Design review of a nanobody against a death-on-curing family protein

The target, a death-on-curing family protein from Spirochaetota: MRRISVGQVLLIHKYLIEVSGGVDGIRDYRLLDSAVQAPFQTFDGEDLYPGSMRKAAALCFGLIQNHPFIDGNKRIGVHVLDVFLQINGIHLQYSDEALVELGFSVADGMWGFAEILAWISRHTSDAAL

The starting nanobody (VHH): QWQLVESGGGLVQAGGSLRLSCTASGFLVSSNSMGWYRQTAGNEREWVALIAREGATSYADSVKGRFTISRDNAKNTVYLQMNSLKPEDTAVYYCTATKYDVDDFTGIKYWGQGTPVTVSS

Predicted structure:
Amino acid sequence: MRRISVGQVLLIHKYLIEVSGGVDGIRDYRLLDSAVQAPFQTFDGEDLYPGSMRKAAALCFGLIQNHPFIDGNKRIGVHVLDVFLQINGIHLQYSDEALVELGFSVADGMWGFAEILAWISRHTSDAAL
Amino acid sequence: QWQLVESGGGLVQAGGSLRLSCTASGFLVSSNSMGWYRQTAGNEREWVALIAREGATSYADSVKGRFTISRDNAKNTVYLQMNSLKPEDTAVYYCTATKYDVDDFTGIKYWGQGTPVTVSS
């Protein structure tokens, strides 16, 4: 399984800020690192988040909830989810509105891990039929 | 002008059922994220339920399995079916609609006037 590094998250964040505006910068590096690493944690030698979809959901949730950047935390959360799935062979199809709804619903506390995972399932290329 | 009008609130005994309605004007419920919040005196509004633009539903833990959100696109109306009501469900219930801004990656909530629900023991 391919992973996404903190350095790659920083590159994506910089690009998102350049395109959409806002203040570039890390608010809390330790919270950023935690959000990137947490999906790969194990307990008793077993994955806490088995499989790419669960890990992507955990990345999205952690980046939004940990709020590691000054700006763009919703954007980075949903885009890192998409990039992580893509590098692991899972391709999503979604409207701009669906992506915003994902980020906003997680940030506003209405959606947690289970809802993000369901969102991924609804927007895989195979599910688009 | 985006407007939301709630109805169907009232007094009901514990264990009973009630159906709230929210009729939208100025926009389509099928094209927007719709939800319900509730508020007791002296407290902040508490999220209850969401029906996403694409039809997926989600609920606060306190109402899961008892409440169901749905919509009727022909009537431009959202419903909250409340079953197995408890005294702690006593609140003013507010319908919401969220207008997303894809460029700013934000959402603006619109609120109805509220409909009071009282659950007696």

Residues are numbered sequentially along each chain, without an antibody numbering scheme. All structures and binding outcomes here are computational estimates, and none has been measured.

The site is mostly helical. In the starting design, the binder's CDR3 sets F105 against target K74, R75, V78, L99 and V100, while the backbone of binder D103 and D104 hydrogen bonds to target R75. Binder T98, Y100 and K109 gather around target F104. Target D108 forms a salt bridge with binder K109 and a hydrogen bond with framework Y37. Binder W47, L50, A52 and S58 cover the target loop carrying M110 and W111. Binder S33 and the backbone of R53 hydrogen bond to target E101, and binder E54 reaches target H123.

Each mutant is compared with the parent sequence, meaning the best design up to that point. All mutations are in the binder.

The bottom line on F105->K, in CDR3, is much poorer predicted binding. The phenylalanine ring lies against target V78, L99 and V100, with K74 and R75 alongside, whereas the lysine mutant has no reliably modelled position on the target. Lysine probably covers the nonpolar residues poorly, and it brings a positive charge next to two others.

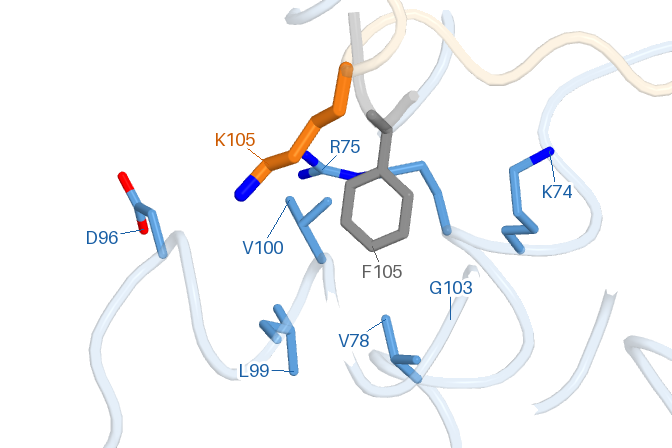
Close-up of F105->K, with the old side chain gray, the new one orange and target residues including K74, R75, V78 and L99 blue. Dashes in these pictures mark polar contacts in a single prediction; the description keeps to bonds found in a majority of the models.

Following E54->S, in CDR2, the binder is expected to hold the target less tightly. Glutamate hydrogen bonds to target H123. Serine can also form hydrogen bonds but may be too short to reach, although the mutant complex is too uncertain to confirm this.

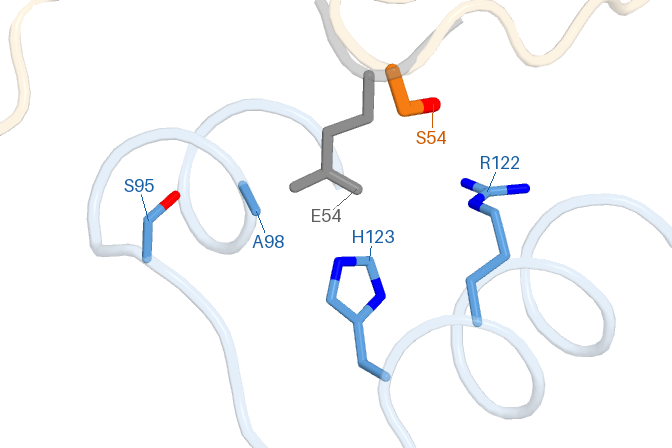
E54->S beside target S95, A98, R122 and H123.

F105->D: a far worse binder in prediction. No dependable binding geometry replaces the ring's contacts with target K74, R75, V78, L99 and V100. A negative charge might seem to suit the two basic residues, but the likely cost is that a short, strongly hydrated aspartate leaves the nonpolar surface uncovered.

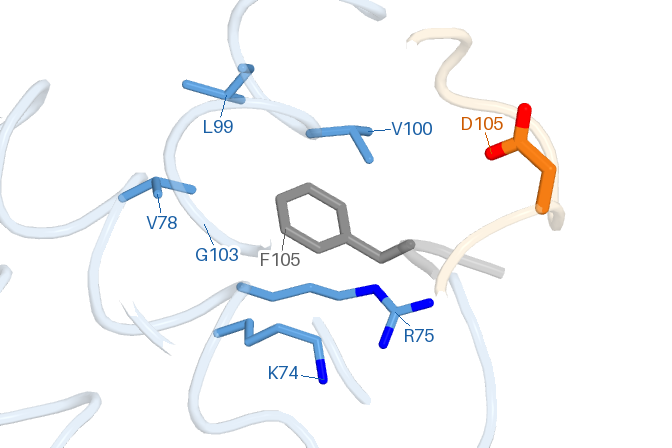
F105->D laid onto the parent's pose, among target K74, R75, V78, L99 and V100.

For F105->Y, the verdict is much poorer computed binding. Tyrosine keeps the ring that meets target V78, L99 and V100 and adds only a hydroxyl, yet the mutant cannot be placed with confidence. This suggests that the site has little room, or little tolerance for polarity, at the tip of the ring.

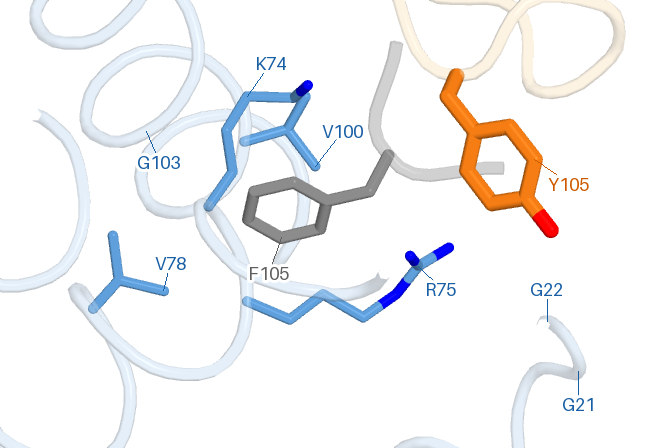
F105->Y overlaid on the parent's pose, near target G21, G22, K74, R75, V78 and V100.

With G107->T, in CDR3, the nanobody is predicted to bind less tightly. Glycine only grazes target F104, and the threonine mutant yields no trustworthy contacts, so the interface offers little explanation. A branched side chain may crowd the loop or resist a backbone shape that glycine adopts easily.

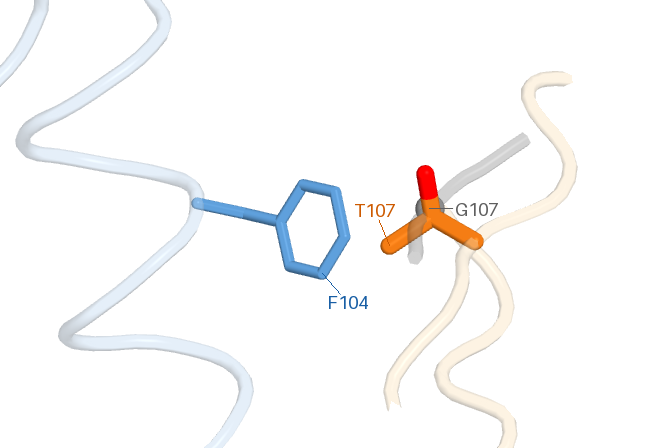
G107->T next to target F104.

T106->E: a better binder, as modelled. This CDR3 threonine makes only marginal contact with target V100 and F104, while glutamate forms a salt bridge with target K74. The gain plausibly comes from giving an underused position a charged partner, right beside the packing of binder F105. E106 is carried forward into the parent sequence.

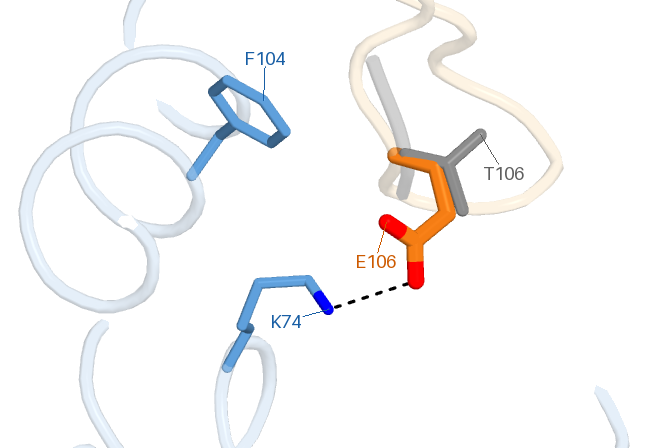
T106->E with target K74 and F104.

The result of E106->D is much poorer predicted binding. Glutamate pairs with target K74, but with aspartate the model finds no convincing arrangement of the complex. The charge is the same and the side chain is one methylene shorter, so reach and geometry appear to matter as well as charge.

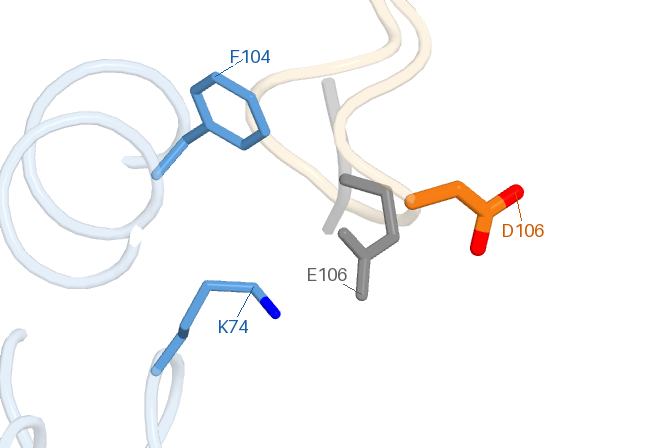
E106->D placed on the parent's pose, with target K74 and F104.

After S58->Q, in CDR2, binding is expected to be far weaker. Serine hydrogen bonds to target W111, and where glutamine would sit is unresolved. Its amide can hydrogen bond too, but the longer side chain probably does not fit a spot where a small hydroxyl already reaches the tryptophan.

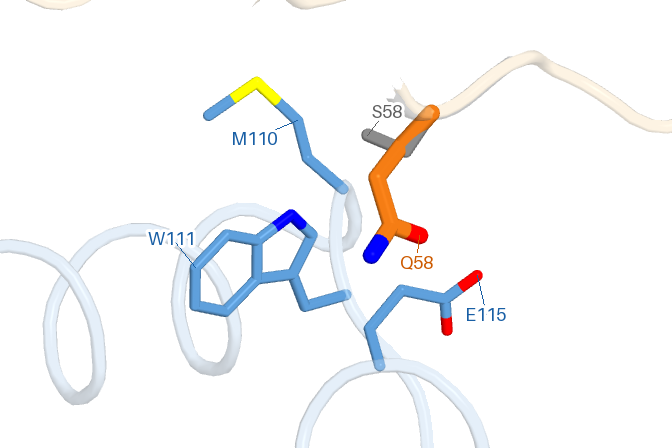
S58->Q laid onto the parent's pose, beside target M110, W111 and E115.

G107->W: a much worse binder by computation. Glycine's glancing contact with target F104 gives way to a complex with no well-defined structure, so there is no evidence of the two rings stacking. Together with the threonine result, this suggests that the position needs glycine's small size or backbone freedom.

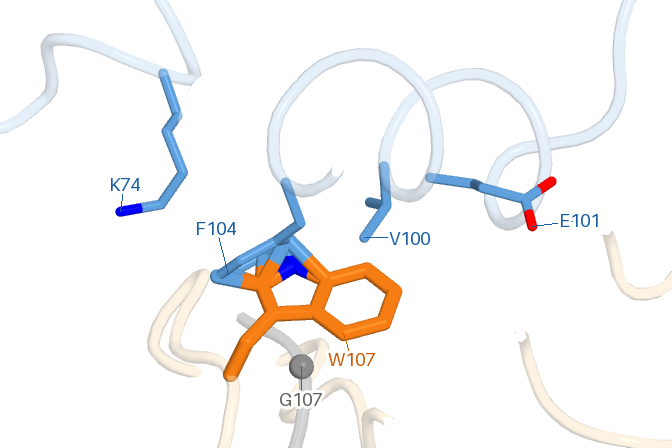
G107->W near target K74, V100, E101 and F104.

The bottom line on T98->I, in CDR3, is greatly improved predicted binding. Threonine rests against target F104, and isoleucine keeps that contact while also reaching target M110. Both side chains branch close to the backbone, so exchanging the hydroxyl for an ethyl group probably preserves the local shape and better fills a nonpolar space between those target residues. Elsewhere, binder S58 gains a hydrogen bond to the backbone of target M110, while packing is lost between binder R53 and target E97 and between binder V102 and target V100. I98 joins E106 in the parent sequence.

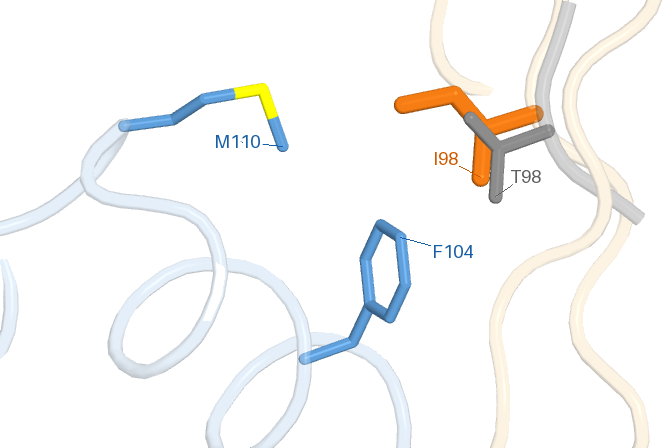
T98->I with target F104 and M110.

Following F105->Y on this updated parent, the nanobody is predicted to bind far less tightly. Tyrosine still lies against target R75 and V100 and adds a hydrogen bond to target H79, but it gives up phenylalanine's contacts with target K74, V78 and L99. Binder V102 regains target V100, while the hydrogen bonds from binder S58 to the target M110 backbone and from the binder D103 backbone to target R75 disappear. The hydroxyl seems to shift the ring out of its seat, at a cost that the new hydrogen bond does not repay.

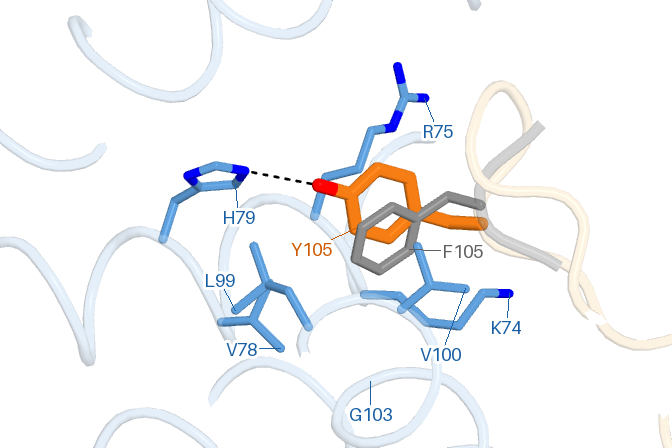
F105->Y among target K74, R75, V78, H79, L99 and V100.

F105->D, now alongside I98 and E106: again a far worse binder in the model. The parent's ring is seated on target V78, L99 and V100, whereas the aspartate mutant has no credible docked position. The gains at other positions apparently cannot make up for losing this nonpolar contact.

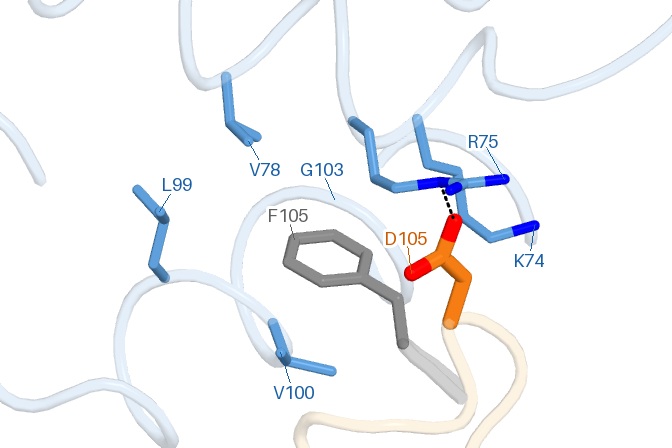
F105->D with target K74, R75, V78, L99 and V100.

For F105->K on the same parent, the verdict is much poorer expected binding. The ring's packing beside target K74 and R75 is removed, and the resulting complex is again uncertain. Since both charges and tyrosine all fare badly on both parents, the shared cause is more likely the loss of a close nonpolar fit than charge repulsion alone.

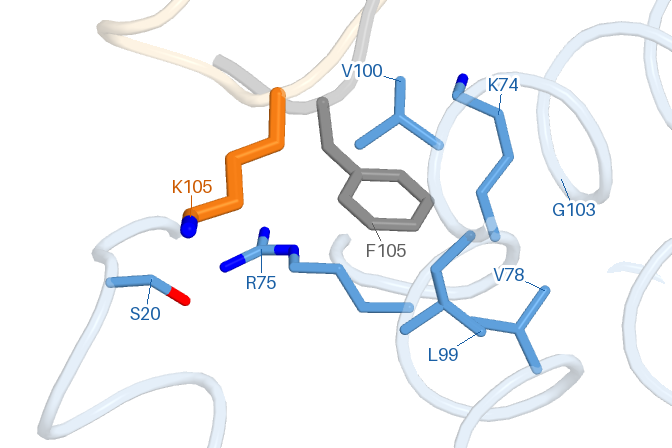
F105->K near target S20, K74, R75, V78 and L99.

With E54->R, the binder is computed to hold the target far less tightly. In the current parent, glutamate forms a salt bridge with target R122 as well as its hydrogen bond to target H123. Arginine's contacts cannot be assigned reliably, but it would bring a positive charge toward target R122. Both serine and arginine remove the carboxylate, which suggests that this edge of the site prefers an acid.

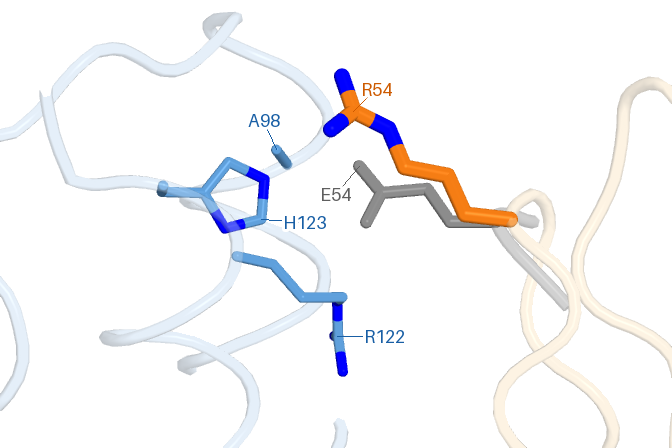
E54->R overlaid on the parent's pose, beside target A98, R122 and H123.

R53->L: a better binder in prediction. This CDR2 arginine holds target E101 through a backbone hydrogen bond, which leucine keeps while adding packing against target E97 and E101. Although those residues are acidic, arginine makes no salt bridge with them, and leucine plausibly sits better on their carbon stems. Binder A52 returns to target W111, binder A56 meets target R122, and binder Y100 gains a hydrogen bond to target E101. Target M110 loses its contact with binder I98 and its backbone hydrogen bond with binder S58, so the benefit may reflect a wider resettling of the interface. L53 is carried forward.

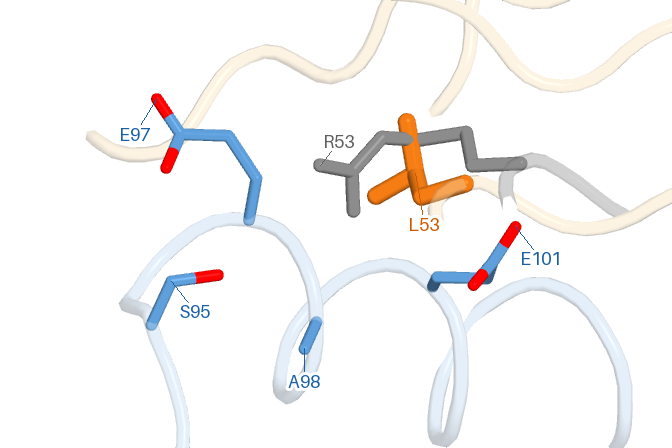
R53->L beside target S95, E97, A98 and E101.

The best design of the series is R53->L + T98->I + T106->E, which has a confidently modelled interface and is predicted to bind far better than the start.

Its sequence: QWQLVESGGGLVQAGGSLRLSCTASGFLVSSNSMGWYRQTAGNEREWVALIALEGATSYADSVKGRFTISRDNAKNTVYLQMNSLKPEDTAVYYCTAIKYDVDDFEGIKYWGQGTPVTVSS

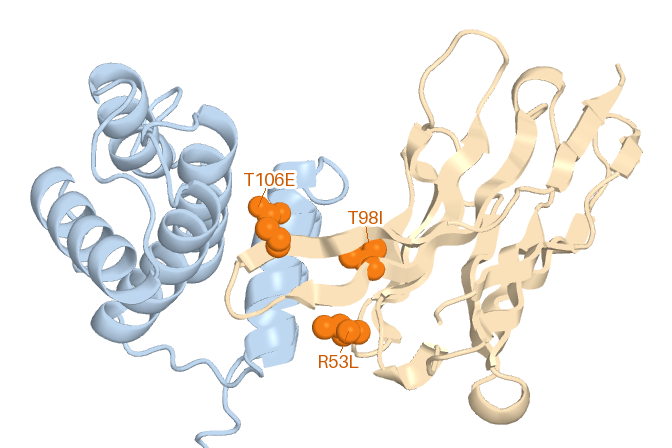
The whole final complex, with the target pale blue, the binder pale orange and the side chains that differ from the start as orange spheres.

The predictions favor a binder that fits this target's nonpolar patches closely. Binder position 105 needs phenylalanine, among the residues tried, against target V78, L99 and V100. Isoleucine is preferred to threonine at binder position 98, where it joins Y100 and K109 around target F104. Leucine is preferred to arginine at binder position 53, against target E97 and E101. Binder W47, L50 and A52 cover target M110 and W111, though no mutant tests their contribution.

Around that packing, the predictions favor polar side chains of matching length and charge: glutamate at binder 106 for target K74, glutamate at binder 54 for target H123 and nearby R122, and a small serine at binder 58 for target W111. The links from binder S33 to target E101, and from binder Y37 and K109 to target D108, remain in the best design but are also untested. The changes to avoid in the binder are a charge or a ring hydroxyl at 105, a shorter acid at 106, loss of the acid at 54, a long side chain at 58, and added bulk in place of G107.